The starting design is a 115-residue nanobody (VHH) for which modelling finds no well-defined position on its target, a YncE family protein from Streptomyces. All structures and changes in binding described here are predictions, not measurements.

Target sequence: MTPDGRRLYVTDQLGTVSVVDTATGKVTGGPIPVGWHPKDVAVSPDGRRAYVTGEGSDSLSVIDTSTNKVTDTIYVHQPTRIALTPDGRHAWITQFWGGLVWVIDF

Starting design: QVQLQESGGGLVQAGGSLRLSCAVSGITFSDLSMYWYRQAPGKQRELVAIISKNGYPIYADSAKGRFTISRDNTKNTVYLQMDNLKPEDTAVYYCNARLGYTQYWGQGTQVTVSS

Backbone model:
Amino acid sequence: MTPDGRRLYVTDQLGTVSVVDTATGKVTGGPIPVGWHPKDVAVSPDGRRAYVTGEGSDSLSVIDTSTNKVTDTIYVHQPTRIALTPDGRHAWITQFWGGLVWVIDF
Amino acid sequence: QVQLQESGGGLVQAGGSLRLSCAVSGITFSDLSMYWYRQAPGKQRELVAIISKNGYPIYADSAKGRFTISRDNTKNTVYLQMDNLKPEDTAVYYCNARLGYTQYWGQGTQVTVSS
Repeated sequence: MTPDGRRLYVTDQLGTVSVVDTATGKVTGGPIPVGWHPKDVAVSPDGRRAYVTGEGSDSLSVIDTSTNKVTDTIYVHQPTRIALTPDGRHAWITQFWGGLVWVIDF
Repeated sequence: QVQLQESGGGLVQAGGSLRLSCAVSGITFSDLSMYWYRQAPGKQRELVAIISKNGYPIYADSAKGRFTISRDNTKNTVYLQMDNLKPEDTAVYYCNARLGYTQYWGQGTQVTVSS
């Protein structure tokens, strides 16, 4: 969910992300193609980026929230969950089989 | 022909610092995502840090707060600044470049941290 609570970025099983307006419940953006079998998404604290874990494609996709386009795709082995720290300065990424944790600095 | 050449390794006392460099030739550097891996004797190679082609850094938990990855596209070079080094950081450090599905590897540079 974006920090203002107005938009929700949602993964689907077909390898895309949709954007939902939280006030109406309607899809207002997407489908945004991402890596195969996307598992999770987190929005940066400033609302400018969305990060999508693509477990099936070994990818972290970076979406520009102003255009809803993927601007960077980073190889990360089997990323699963992504969560922001309470202070909003970091995001932690889990790995499906390895138990490894990756950290994004904002 | 693509070449990755690491440098900056060596022997350092615990608590010290080293800066590793990886110079890249034979390919457009600005298209690459750059990775540092390390491998200690008898252990599996592990990822330490990533810097994407757009400059987004990502760190393994073990490196966070002590290591900083950076890149200089004018010099076709990625760096790993390693501070507050510990004996458990002793390993061969490898530079890795990725362009889509294609990977390129350096030969590695030894880092040894004495207690």

Numbering is sequential along each chain and follows no antibody scheme. Residues belong to the binder unless assigned to the target. Each round modifies the best design so far, called the reference, and is compared with it.

## Round 1: Tyr59Arg

Tyr59 lies in CDR2, and its contacts cannot be assigned in the uncertain starting complex. Introduced into the binder, Tyr59Arg greatly improves the predicted affinity and is carried forward. Arg59 forms a backbone-to-backbone hydrogen bond with target Val103, rests against that residue and makes a salt bridge with target Asp105. Backbone pairing and complementary charge probably work together to locate CDR2 on this target strand.

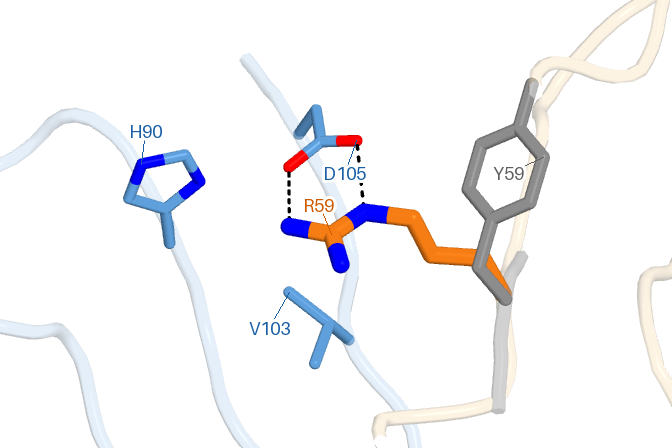
Tyr59Arg near target His90, Val103 and Asp105, with the old side chain gray, the new one orange and target residues blue. Each close-up shows one of several predicted models, with close polar atoms joined by dashes; the discussion ignores those that don't recur across predictions.

## Round 2: Arg59Lys

Arg59Lys changes the basic residue that engages target Val103 and Asp105. In short, predicted binding is much worse. Lys59 keeps the backbone bond and salt bridge but loses the packing against target Val103. Nearby, Ala60 leaves target Trp102 and Asp61 meets target Trp92. Positive charge alone seems insufficient, and arginine's longer reach and flat guanidinium group may fit better.

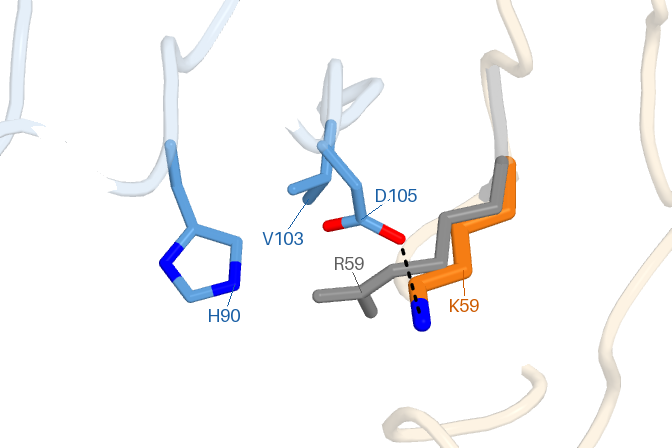
Arg59Lys with target His90, Val103 and Asp105.

## Round 3: Arg59Phe

Arg59Phe puts an aromatic ring in place of the salt-bridge partner of target Asp105. This amounts to a large downgrade in modelled binding. Phe59 retains the backbone bond and lies against target Asp105, while Lys64 gains contact with target Val103. The likely cost is that a neutral ring cannot balance the carboxylate's charge.

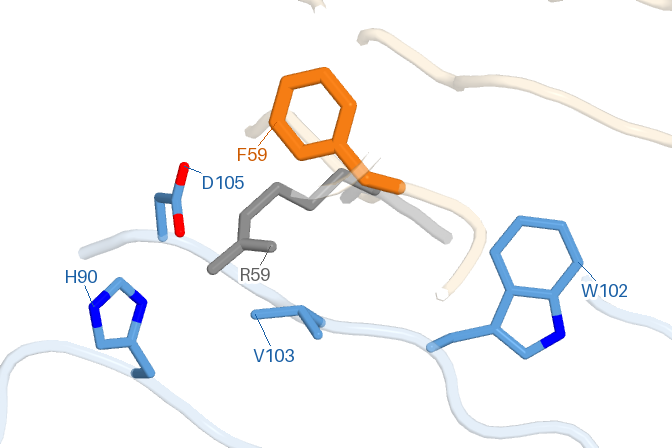
Arg59Phe beside target His90, Trp102, Val103 and Asp105.

## Round 4: Ile58Ala

Ile58Ala shortens a CDR2 side chain that rests on target Ile74. Against the target, it makes for a far worse predicted binder. Ala58 only grazes target Val103 and Ile104. Ser52 also loses contact with target Ile74, although Ile50 gains one with target Trp102. A methyl group is probably too small to cover this hydrophobic surface.

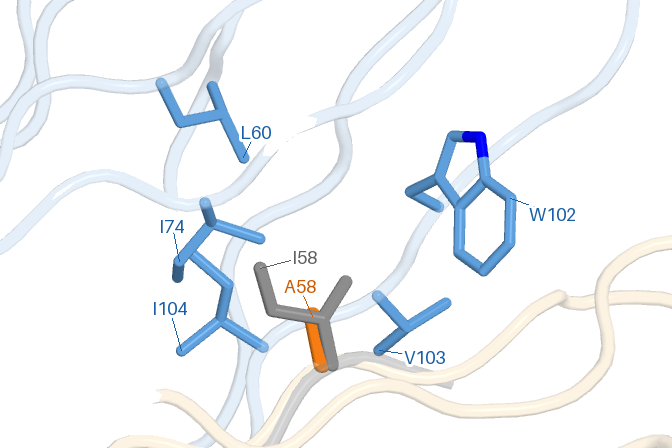
Ile58Ala among target Leu60, Ile74, Trp102, Val103 and Ile104.

## Round 5: Asn54Asp + Arg59Lys

This pair alters Asn54 in CDR2, which hydrogen-bonds to target Asp72 and the backbone of target Thr71, and Arg59, which engages target Val103 and Asp105. The computed binding call is a large loss. Asp54 trades those bonds for a salt bridge with target Arg49, and Lys59 again lacks the packing on target Val103. Ser52 and Tyr56 lose contact with target Asp72 as Ser33 and Lys53 take it up. Repulsion between the two aspartates may contribute, but Arg59Lys was already very costly alone.

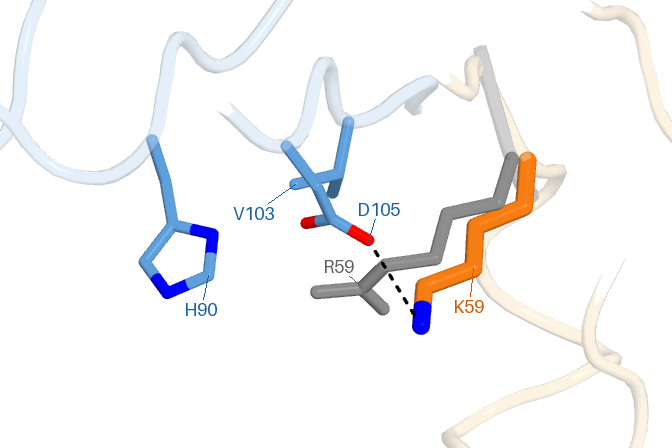
The Arg59Lys substitution of this pair, with target His90, Val103 and Asp105.

## Round 6: Ile58Trp

Ile58Trp places the largest side chain where isoleucine contacts target Ile74. Carrying it, the modelled complex appears far less stable than the reference. The binder no longer adopts a reliable position, so new contacts cannot be assigned. Taken with Ile58Ala, this suggests a site that needs filling but has limited room.

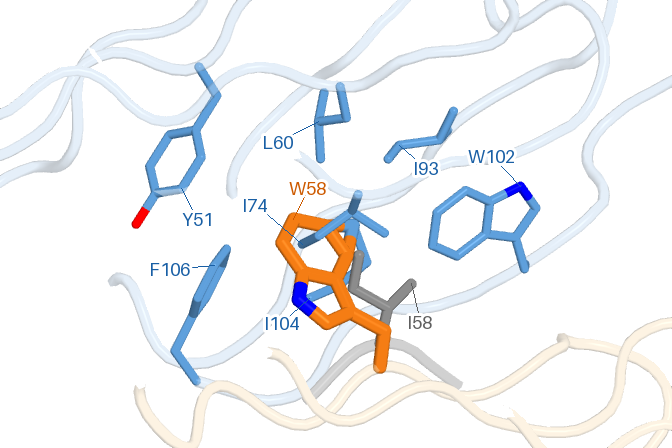
Ile58Trp with surrounding target residues, including Tyr51, Leu60, Ile74, Trp102 and Ile104.

## Round 7: Tyr56Leu

Tyr56 in CDR2 lies against target Arg49, Val62 and Asp72. Introducing Tyr56Leu improves the expected affinity, and the variant becomes the reference. Leu56 contacts target Tyr51 and Ile104 instead, while the backbone of Asn54 gives up a hydrogen bond to target Asp72. A compact aliphatic side chain plausibly suits this nonpolar patch better than tyrosine suited its partly charged surroundings.

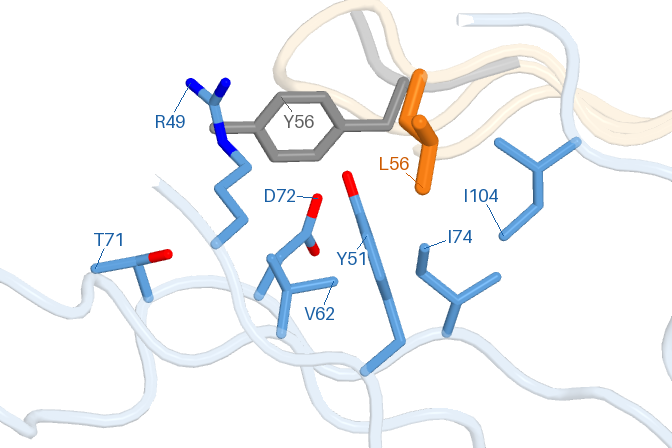
Tyr56Leu with nearby target residues, including Arg49, Tyr51, Val62, Asp72 and Ile104.

## Round 8: Ser52Tyr + Arg59Tyr

Tyrosine replaces both Ser52 in CDR2, which hydrogen-bonds to target Asp72 and touches target Ile74, and Arg59, the partner of target Val103 and Asp105. Put briefly, binding is predicted to be far worse. No dependable placement emerges. Restoring the original Tyr59 removes the salt bridge and could suffice to explain this, though a ring at position 52 may also crowd the interface.

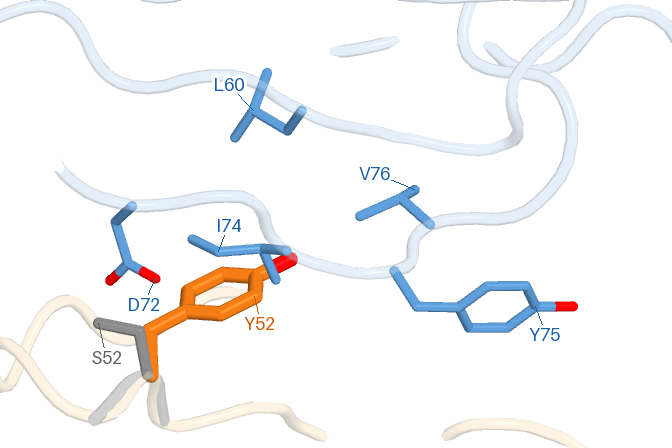
Ser52Tyr, with the variant superimposed on the earlier design's pose, near target Leu60, Asp72, Ile74, Tyr75 and Val76.

## Round 9: Leu56His + Arg98His

Leu56 contacts target Tyr51 and Ile104, and Arg98 in CDR3 leans on target Tyr75. Changing both to histidine is a downgrade to predicted binding. His56 hydrogen-bonds to target Arg49 and Asp72, whereas His98 scarcely reaches target Tyr75. Tyr101 gains contact with that ring, and Asp61 with target Val103. The new interactions apparently do not repay the lost packing, but the cost cannot be divided between the substitutions.

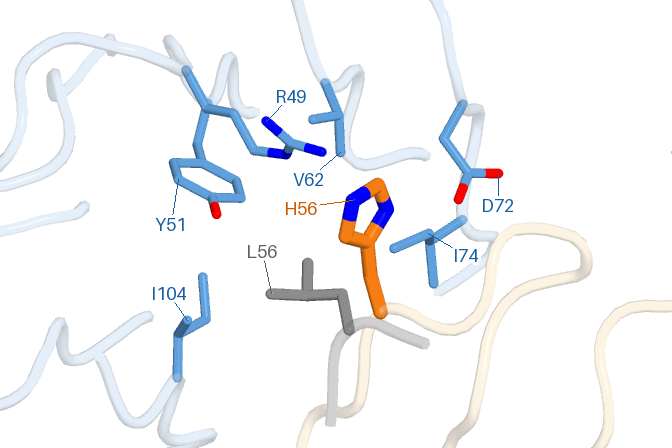
Leu56His with target Arg49, Tyr51, Val62, Asp72, Ile74 and Ile104.

## Round 10: Ile58Pro

Ile58Pro replaces a side chain that touches both target Ile74 and Trp102 in the current reference. It makes for a much poorer binder in the prediction, with no settled position on the target. Proline restricts the backbone and lacks an amide hydrogen, so it may distort the segment that pairs neighbouring Arg59 with the target strand.

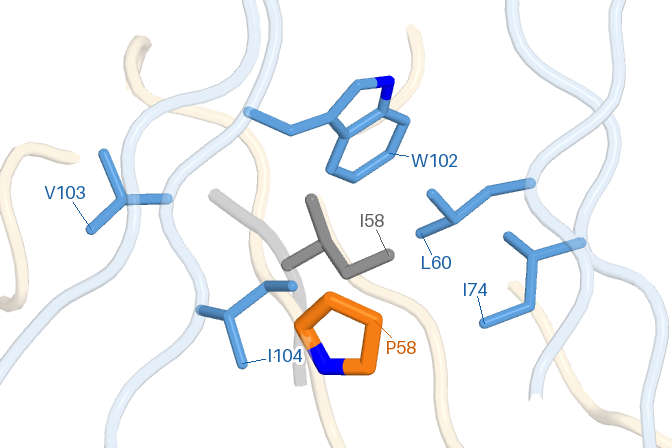
Ile58Pro near target Leu60, Ile74, Trp102, Val103 and Ile104.

## Round 11: Asn54His + Ile58Phe

Rings replace Asn54, which hydrogen-bonds to target Thr71 and Asp72, and Ile58, which contacts target Ile74 and Trp102. The call for this pair is a large loss of predicted binding. His54 touches both former partners but bonds only to target Asp72. Phe58 meets target Tyr51, Leu60, Ile74 and Ile104. Meanwhile, Leu56 shifts from target Tyr51 to target Arg49 and Val62, and the packing of Ser52 moves from target Ile74 to target Asp72. The added bulk may displace well-seated neighbours, although neither substitution is tested alone.

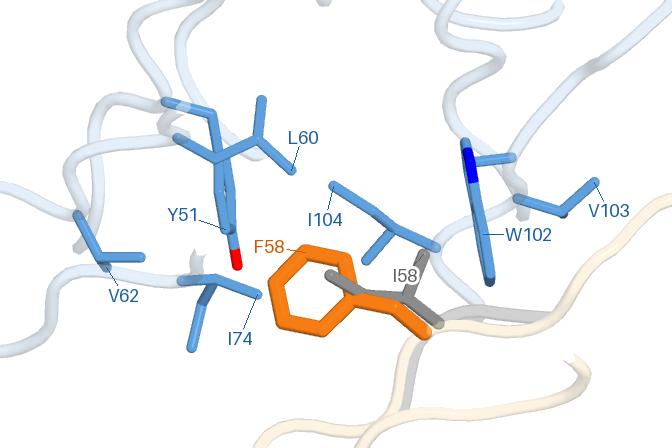
Ile58Phe amid target residues including Tyr51, Leu60, Ile74, Trp102 and Ile104.

## Round 12: Ile50Pro + Leu56Gly

These substitutions remove two aliphatic CDR2 side chains, Ile50 on target Ile74 and Leu56 on target Tyr51 and Ile104. With both, the computed complex appears much less stable than the reference. Its geometry is too uncertain to yield contacts. Lost hydrophobic surface and altered backbone flexibility are both plausible causes.

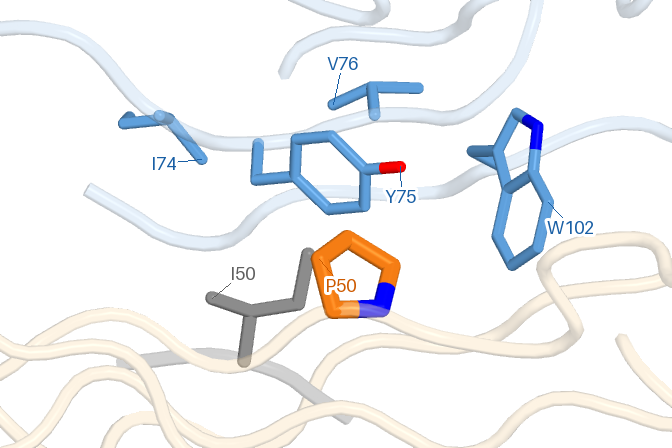
Ile50Pro beside target Ile74, Tyr75, Val76 and Trp102.

## Round 13: Ser33Asn + Thr102Ala

Neither Ser33 in CDR1 nor Thr102 in CDR3 has a persistent contact with the target. Introduced together, Ser33Asn + Thr102Ala improve the predicted affinity, and both enter the reference. Asn33 hydrogen-bonds to the backbone of target Thr73, while Ala102 remains unengaged. The longer reach of asparagine offers an explanation, but an indirect contribution from Ala102 cannot be excluded.

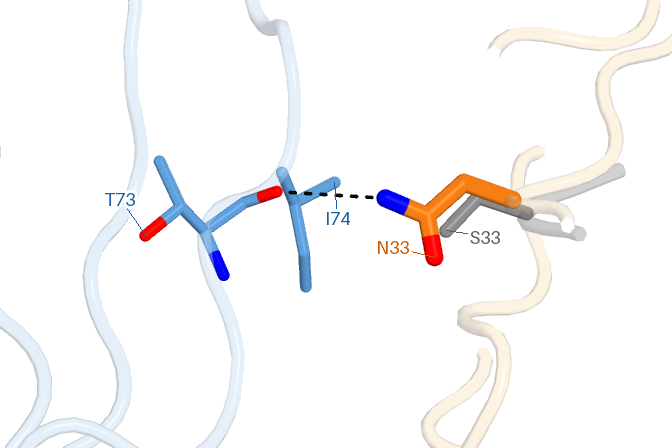
Ser33Asn with target Thr73 and Ile74.

## Round 14: Ile50Thr

Ile50Thr puts a smaller, more polar residue where isoleucine meets target Ile74. In a word, predicted binding is worse. Thr50 keeps only a marginal contact with target Ile74, although Ala60 now reaches target Trp102. Poorer coverage of the target's isoleucine is the likely reason.

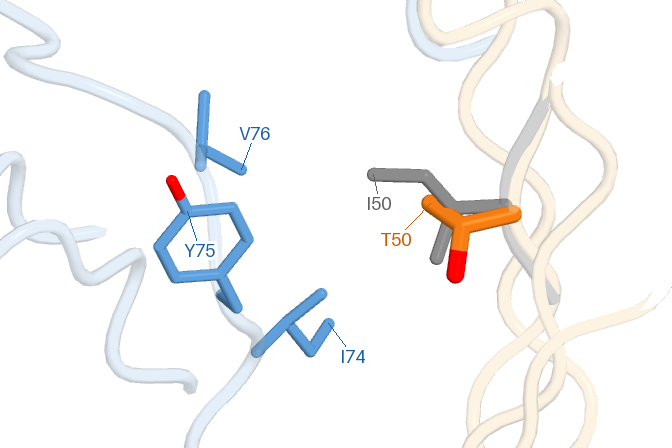
Ile50Thr near target Ile74, Tyr75 and Val76.

## Round 15: Pro57Lys

Pro57 in CDR2 only brushes target Val103, Ile104 and Asp105. Pro57Lys can be regarded as roughly neutral for modelled binding and is not retained. Lys57 forms a backbone-to-backbone hydrogen bond with target Asp105, Lys53 gains contact with target Asp72, and Leu56 regains a lapsed contact with target Ile104. The contacts do not explain why these additions bring no clear benefit.

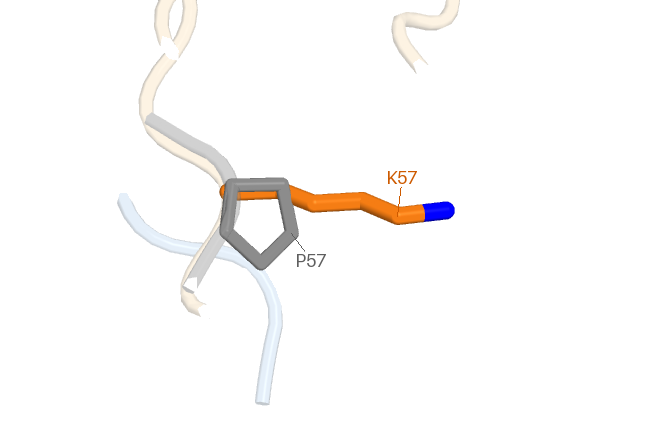
Pro57Lys, with no target residue near enough to be drawn.

## Round 16: Tyr101Leu

Tyr101Leu alters a CDR3 residue with no consistent target contact in the reference. It makes for an essentially unchanged binder by prediction, and the reference stands. Leu101 also finds no lasting partner, which probably explains the tolerance.

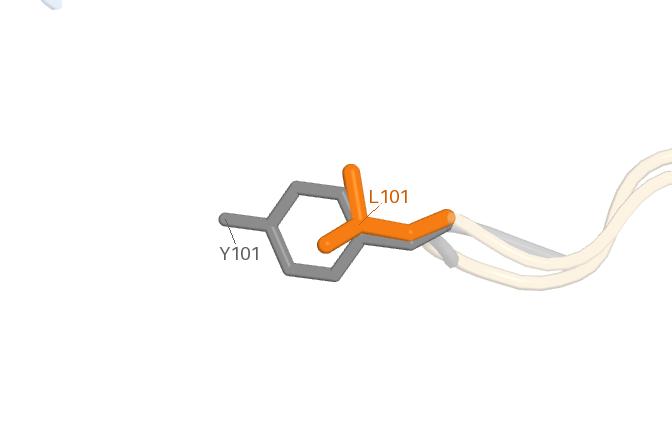
Tyr101Leu, with no target residue within drawing range.

## Round 17: Leu99Val

Leu99Val shortens another CDR3 side chain that does not reliably reach the target. Carrying it, the modelled complex appears about as stable as the reference, which is kept. Val99 is likewise unengaged, and Ala60 replaces Ile58 in contacting target Trp102. Position 99 seems to contribute little with either residue.

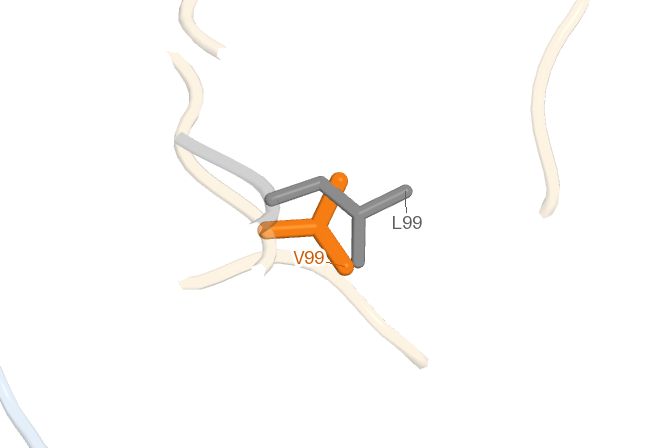
Leu99Val, with no target residue close enough to show.

## The final design

The best design is that of round 13, carrying Ser33Asn + Tyr56Leu + Tyr59Arg + Thr102Ala. It is predicted to bind far better than the starting design and has a well-defined modelled interface.

Final sequence: QVQLQESGGGLVQAGGSLRLSCAVSGITFSDLNMYWYRQAPGKQRELVAIISKNGLPIRADSAKGRFTISRDNTKNTVYLQMDNLKPEDTAVYYCNARLGYAQYWGQGTQVTVSS

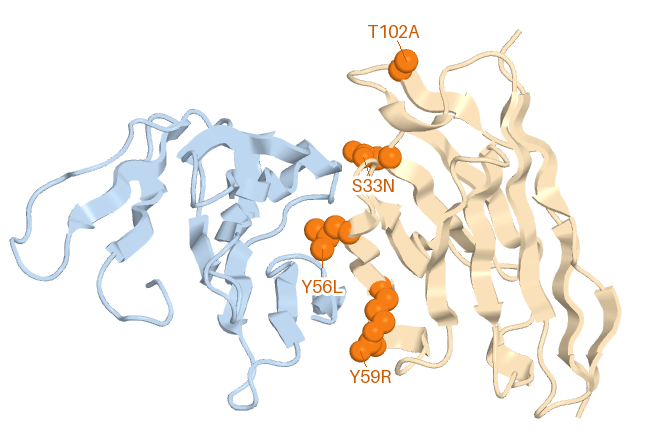
The whole final complex, with the target pale blue, the binder pale orange and side chains that differ from the start as orange spheres.

## What the predictions favor

The predictions favor a binder that engages the target's strands mainly through CDR2. Arg59 and framework Asp61 pair backbone to backbone with target Val103 and Val101, respectively. Arginine is the preferred residue among those tried at position 59, where it combines packing with a salt bridge to target Asp105.

The nonpolar part of the site favors medium-sized aliphatic side chains: Ile50 and Ile58 on target Ile74, Ile58 also on target Trp102, and Leu56 on target Tyr51. Framework Leu47, which was not varied, adds to the cover of target Trp102.

Small polar residues serve the strand from target Thr71 to Thr73. Ser52 and Asn54 hydrogen-bond to target Asp72, while Asn54 and Asn33 reach the target backbone. Further along, Tyr35 and Arg98 lie against target Tyr75, and Tyr35 also bonds to its backbone. These preferences are less certain, because Tyr35 was never varied and the others changed only in pairs.

The predictions argue against lysine or phenylalanine at position 59, against alanine, tryptophan or proline at 58, and against threonine at 50. Paired substitutions that add rings at 52, 54 or 58, or put histidine or glycine at 56, also fare poorly. The substitutions tried at 57, 99 and 101 make little difference. Additional contacts do not by themselves improve predicted binding, which seems to depend more on keeping the arginine anchor and closely fitted aliphatic packing.